Mutational analysis of a nanobody designed against an HTH crp-type domain-containing protein

The nanobody covers a mixed surface of helix, strand and loop on its target, an HTH crp-type domain-containing protein from Eubacteriales. Aromatic and aliphatic side chains form a hydrophobic patch there, with acidic residues nearby. All structures and effects on binding described here are computed estimates, and none has been measured.

Target sequence: MSVNFRKIIQYITSSEYRYPLNNEFLELLHKEDLKIEFADKNELLISNEMPSNYIFLLLDGYCRTEKYSASGKLLKSIAAGPIQIYGLFEAVHPTLTQHTATIRCITSCAYIRILNKRYIDELLADPAFGWGNIQYLSSFINQVLTENDSLLLNNTRDKLLLQLYQYCPGTRFPTILKVKKEELAQILNISLRTLYRQLDFLYSEGLISSSRGKILITEIQYYKIQDILNGLF

Starting nanobody sequence: QVQLVESGGGLVQAGDSLRLSCAASGRFFSYLPAGWFRQAPGKERERVASINPSGSKTDYADSVKGRFTISRDNAKRTLYLQMNTLKPEDTAVYYCAAKRNSRWKYWGQGTQVTVSS

The two are predicted to dock like this:
Amino acid sequence: MSVNFRKIIQYITSSEYRYPLNNEFLELLHKEDLKIEFADKNELLISNEMPSNYIFLLLDGYCRTEKYSASGKLLKSIAAGPIQIYGLFEAVHPTLTQHTATIRCITSCAYIRILNKRYIDELLADPAFGWGNIQYLSSFINQVLTENDSLLLNNTRDKLLLQLYQYCPGTRFPTILKVKKEELAQILNISLRTLYRQLDFLYSEGLISSSRGKILITEIQYYKIQDILNGLF
Amino acid sequence: QVQLVESGGGLVQAGDSLRLSCAASGRFFSYLPAGWFRQAPGKERERVASINPSGSKTDYADSVKGRFTISRDNAKRTLYLQMNTLKPEDTAVYYCAAKRNSRWKYWGQGTQVTVSS
């Protein structure tokens, strides 16, 4: 059992985490025999149905979960960066022995791979460390439930509307979205040309506005989008 | 993706010192083991020195031990080679390199070091 191991993981999974790791933490990783590994854009970090032997701690980059629905539809999550502890769900589950989803790198990624037994031994050794991981899983469940709405959508227009709606805090209007169009296209897994075409449709429908090249959403538009999204589910 | 650019090479006399620098681009450099290699005319490229990501562990070829010092500054994304007591046999093109997933994958263009007697 290692205080240094838990210290590293708790830092990387905290709101205080800053990329890149400083020399103190790089040395702690070395002492704990943990190696930083890298994956290229579009590489699979985890393949569905592969044996669940490792937990993958994302240090930098963005990944997406991919899973087939019961009806055979390929479901893709919103791309997410740190904090991500991939494989924890399977590692602590009483009966799962295989990964339940594919994790694809959307950008180049840096990560740490940790044997399940080692991670679980540390969870059991320190109640505070265990509690922090339970809180992570609770947040993960909440994210999955929220994303179910997106996974039920059949077309790009509706997925775009949901994404734009999720960027709005809902408390200050008008809202100017800070997201770059290139990033939005990447998140939605569409070409930039397709994104502009879809945005043009939304502008023409009066659901969104433009302000100096940025997407602007008024209070009226926000509630119109909300009504549309509620009707889809 | 990491790009590496060496500087600091040149012509010096035997016994002189020279400091090579390698500027790295790319956000992952501080996580990579790094090193200096050299290639003299007609010879195979050889490892001169290597350093782990934190800078806490270094390794040297026997021919340069005690004379050369590898170091890194991760905040500046820079790798250094301090070369003291240079000998004519140190004449070579020196290359900065970084290791990814157990392979020396990223290489600079090289900088010429010439040591005259």

Residues are numbered sequentially along each chain, without an antibody numbering scheme. In the starting model, binder CDR1 residues R27, F28, Y31 and L32 lie over the region around target Y19, F38 and D60. CDR2 meets the target helix at L26, E27 and H30, CDR3 reaches target F38 and D40, and framework residue N74 hydrogen bonds to target N23. Each trial mutates the incumbent, meaning the best nanobody so far, and is compared with it.

Trial 1 introduces R27Q in CDR1, and predicted affinity falls. The arginine forms a salt bridge with target D60, lies against Y19 and hydrogen bonds to the backbone of S108. The glutamine variant cannot be placed reliably on the target. Being shorter and neutral, glutamine presumably cannot make up for the charge pair.

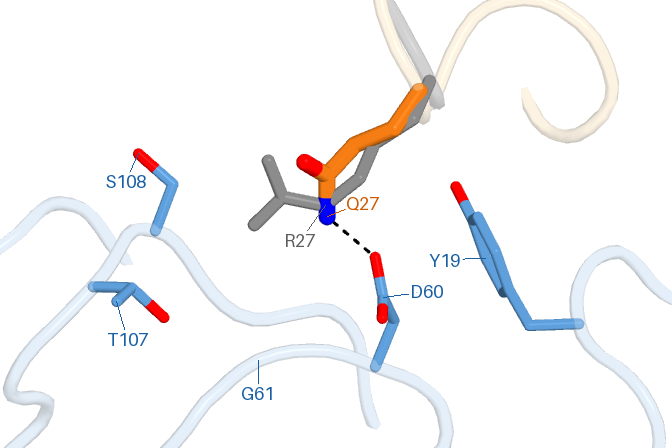
Binder mutation R27Q is shown near target Y19, D60 and S108, with the old side chain in gray, the new one in orange and target residues in blue. The close-ups each come from a single predicted structure, whose polar contacts are dashed; the description keeps to bonds found in a majority of the models.

In trial 2, S54W in CDR2 is predicted to diminish binding. The serine sits against target L26 and E27 and hydrogen bonds to the latter. Tryptophan removes the hydroxyl and probably crowds the helix, although the variant's position is too uncertain to show a clash.

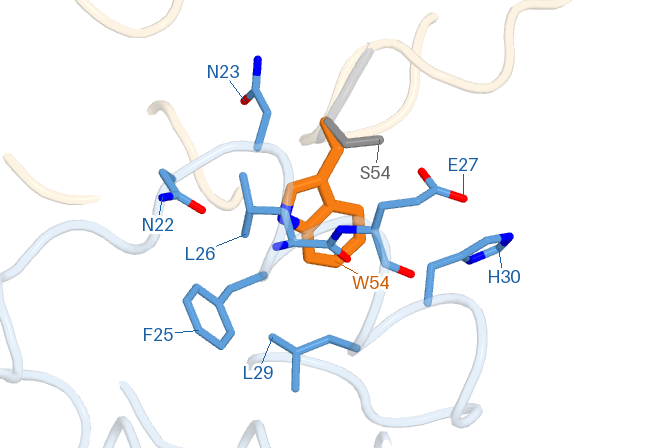
S54W is overlaid on the earlier design's pose, beside target N23, L26, E27 and H30.

With Y31M in CDR1, in trial 3, the modelled interaction gets weaker. The tyrosine nestles among target Y19, P20, L21, L26, I36, F38 and A110 and hydrogen bonds to the L21 backbone. No dependable arrangement emerges for methionine. It is hydrophobic but has neither ring nor hydroxyl, suggesting that hydrophobicity alone is insufficient here.

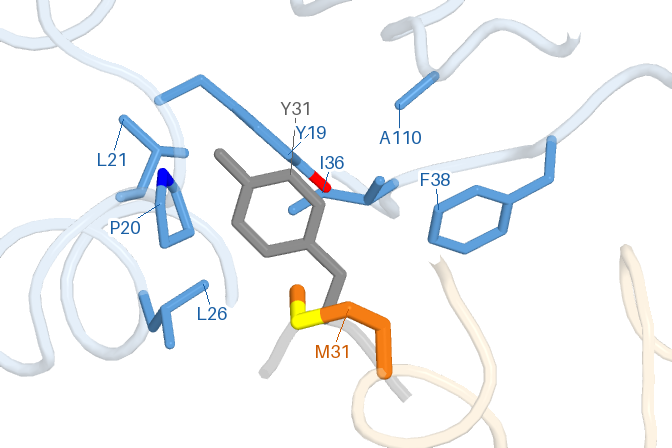
Y31M is shown among target Y19, L21, L26, I36 and F38.

Trial 4 tests S56R in CDR2, which is predicted to destabilize the complex. The serine hydrogen bonds to target E27. Arginine could in principle pair with that glutamate, but the model finds no convincing fit, so a short hydrogen bond may suit the site better than a long, charged side chain.

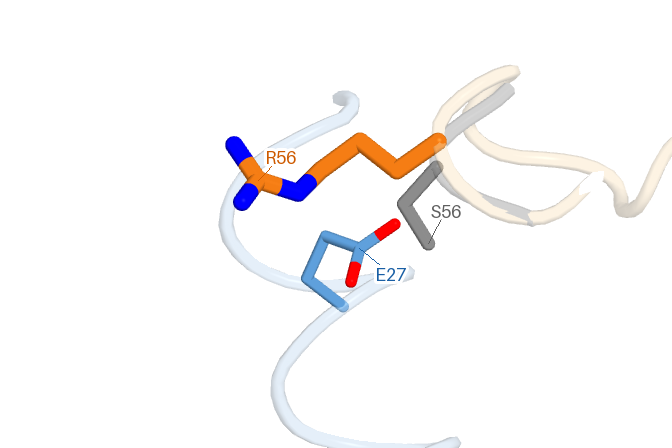
S56R is shown with target E27.

Trial 5 makes Y31N, and predicted affinity falls. Asparagine can form hydrogen bonds but is probably too small and polar to replace a ring lying among target L26, I36 and F38. Its own contacts remain unresolved.

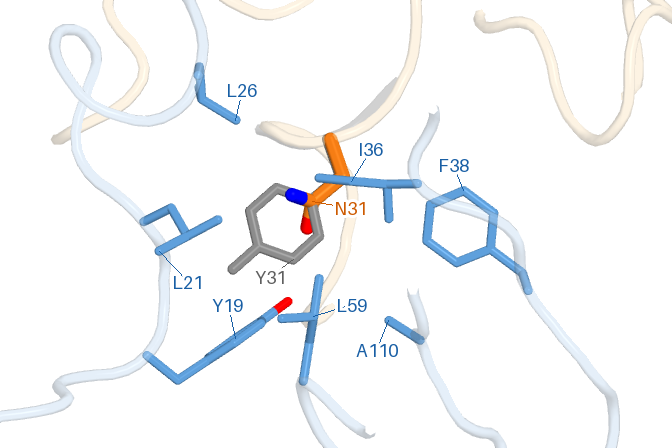
Y31N is superimposed on the earlier pose, with target Y19, L21, I36 and F38.

R27N, in trial 6, is predicted to diminish binding. The variant has no well-defined placement, and asparagine, like glutamine, cannot form the salt bridge to target D60. Both results suggest that arginine's charge and reach matter. The starting design remains the incumbent.

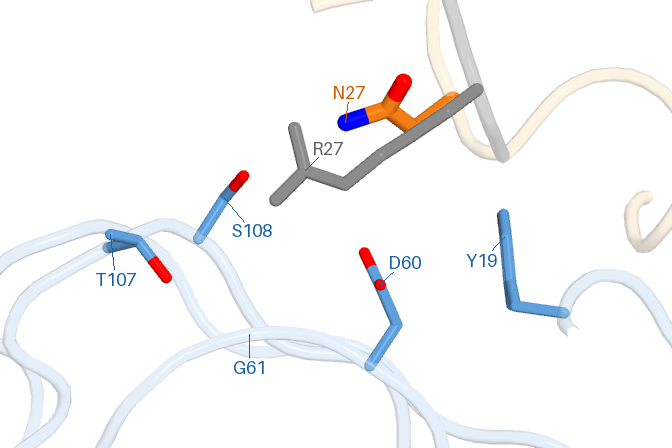
R27N is laid onto the earlier pose, near target Y19, D60 and S108.

Trial 7 introduces L32M in CDR1, and the modelled interaction gets much stronger. Methionine rests on target F38, as leucine does. Elsewhere, binder P53 gains contact with target L26, while binder R27 loses its packing against target D60. The flexible, unbranched side chain may let the loops settle more comfortably, but these modest changes do not explain the size of the gain. L32M is carried forward.

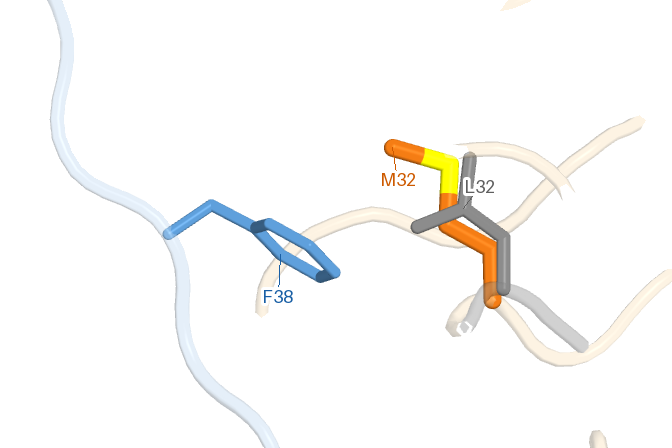
L32M is shown beside target F38.

In trial 8, S56V makes predicted affinity fall sharply. Valine still touches target E27, but the serine's hydrogen bond is gone. The likely cost is a nonpolar group set against a carboxylate that has lost a polar partner.

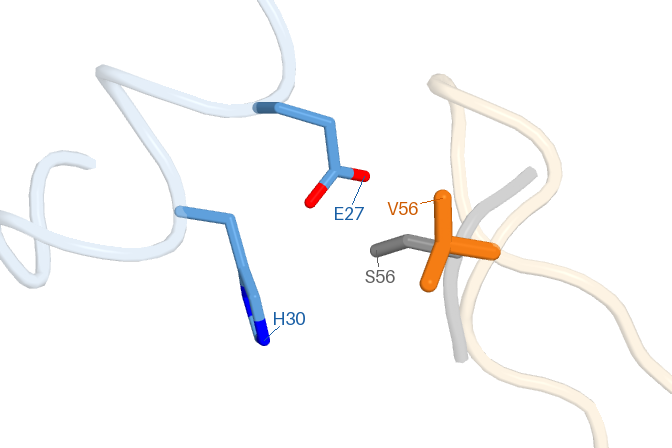
S56V is shown with target E27 and H30.

Trial 9 combines S30A+R100H+N101I, and the modelled interaction gets much weaker. In the incumbent, S30 of CDR1 only grazes target P20 and L26. In CDR3, R100 leans on target F38 and forms a salt bridge with D40, while binder N101 hydrogen bonds to the target F38 backbone. Mostly neutral histidine and nonpolar isoleucine could forfeit these polar links, but the variant cannot be positioned with confidence, and no single mutation can be blamed.

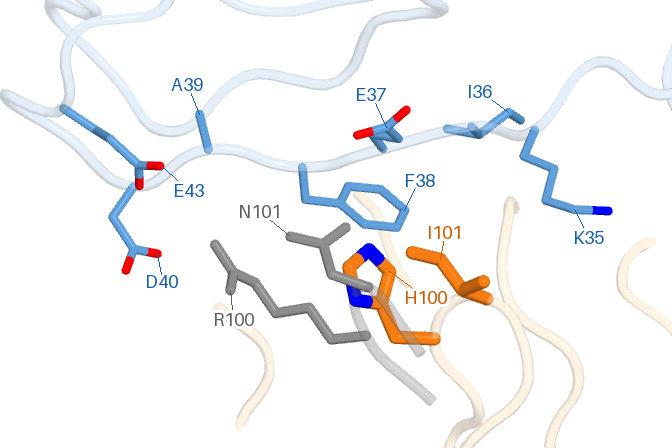
R100H and N101I are shown near target E37, F38, A39 and D40.

Y31T, tested in trial 10, is predicted to destabilize the complex severely. The incumbent's tyrosine keeps its earlier contacts and also reaches target L59, whereas the threonine variant has no trustworthy binding geometry. A hydroxyl on so short a side chain probably cannot reach the target L21 backbone, and much of the hydrophobic patch would go uncovered.

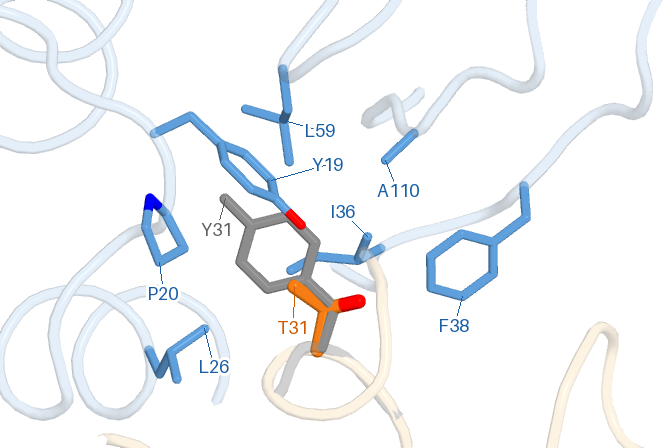
Y31T is overlaid on the earlier pose, among target Y19, L26, I36, F38 and L59.

Trial 11 makes S56N, which is predicted to diminish binding greatly. Asparagine could donate a hydrogen bond to target E27, as serine does, yet the model cannot settle on a complex. Together with the arginine and valine results, this suggests that the position needs both small size and a well-placed hydroxyl.

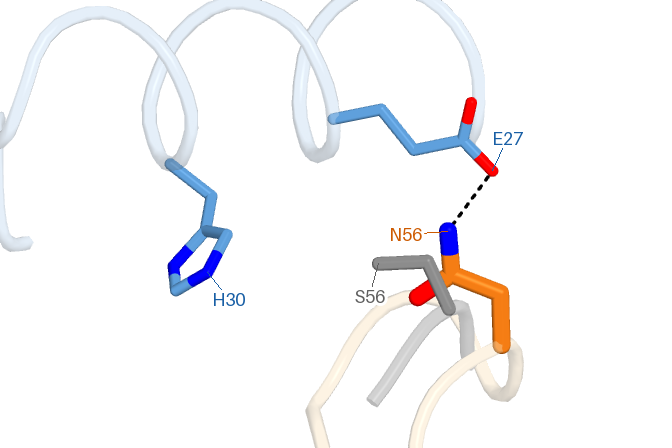
S56N is shown alongside target E27 and H30.

With R100Y in CDR3, in trial 12, predicted affinity rises. Tyrosine gives up the arginine's salt bridge but stays against target F38, hydrogen bonding to the D40 side chain and to the backbone of A39 and D40. Binder K105 now forms a salt bridge with target D40, so the gain plausibly comes from adding hydrogen bonds while the acid keeps a charged partner. R100Y joins L32M in the incumbent.

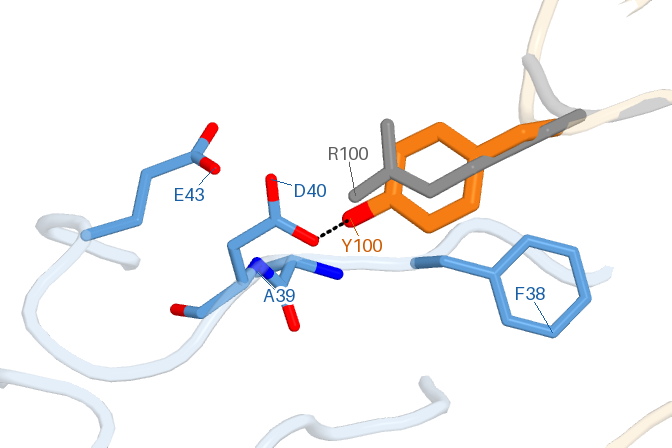
R100Y is shown with target F38, A39, D40 and E43.

Trial 13 combines F28Y+S30T+K57D and is predicted to boost binding. Binder Y28 retains the phenylalanine's packing against target Y19, F38, D60, S108, C109 and A110. It gains hydrogen bonds to D60 and the S108 backbone, while its own backbone loses one to Y19. Binder R27 also regains its packing against target D60. Binder T30 remains marginal to the interface, and D57 in CDR2 touches target H30, as the lysine does. The added tyrosine hydroxyl is a plausible contributor, but no variant isolates it. All three mutations are carried forward.

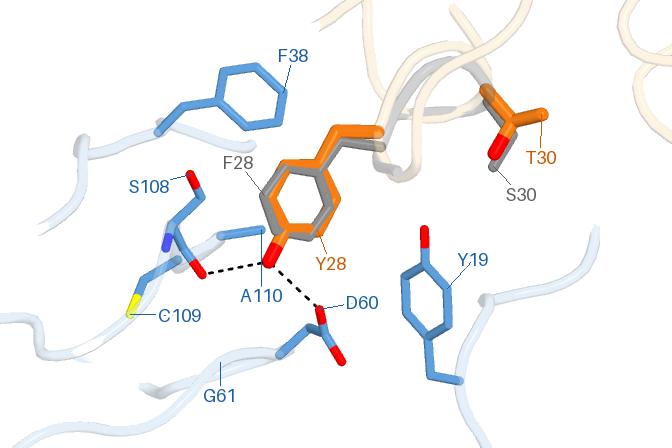
F28Y and S30T are shown with target Y19, F38, D60 and S108.

Trial 14 introduces S54N, and predicted affinity falls steeply. The serine fits against target L26 and hydrogen bonds to E27, whereas the asparagine variant's placement is uncertain. Since tryptophan is also disfavored, space beside the helix may be too tight for a larger side chain, even a polar one. The incumbent is kept.

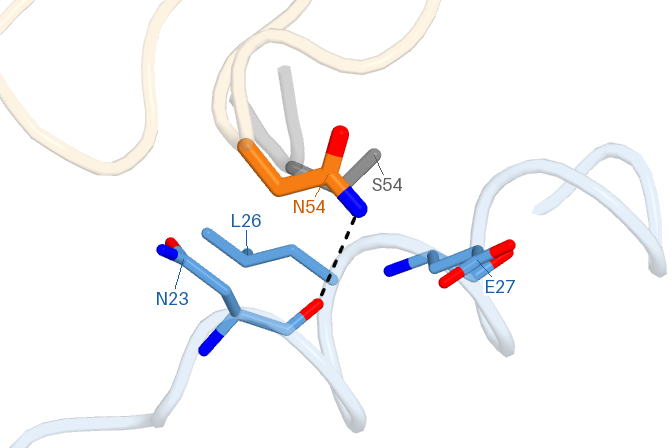
S54N is shown beside target N23, L26 and E27.

The best design overall is that of trial 13, F28Y+S30T+L32M+K57D+R100Y. Its interface is modelled with confidence, and its predicted binding is much stronger than that of the starting nanobody.

Final nanobody sequence: QVQLVESGGGLVQAGDSLRLSCAASGRYFTYMPAGWFRQAPGKERERVASINPSGSDTDYADSVKGRFTISRDNAKRTLYLQMNTLKPEDTAVYYCAAKYNSRWKYWGQGTQVTVSS

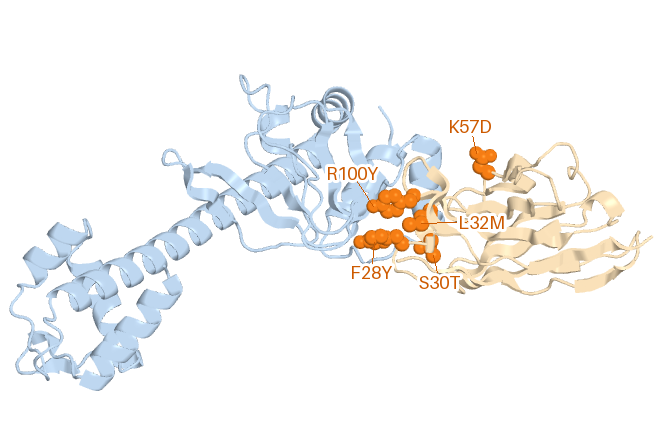
The whole final complex is shown with the target in pale blue, the binder in pale orange and side chains that differ from the start as orange spheres.

The predictions favor a binder that covers this target's hydrophobic patch with aromatic side chains that also form hydrogen bonds. Binder Y31 is central, joined by Y100 at target F38 and D40 and by Y28 at target Y19 and D60, although Y28 is tested only in combination. Methionine is strongly preferred to leucine at binder position 32, against target F38. The target's acids are matched by particular binder partners: R27 for D60, K105 alongside Y100 for D40, and the small serines S54 and S56 for E27. The models argue against smaller, nonaromatic residues at position 31, neutral amides at 27, and bulkier replacements for either serine, whether polar or not. They also disfavor S30A+R100H+N101I as a set, leaving the individual preferences of positions 30, 57 and 101 unresolved.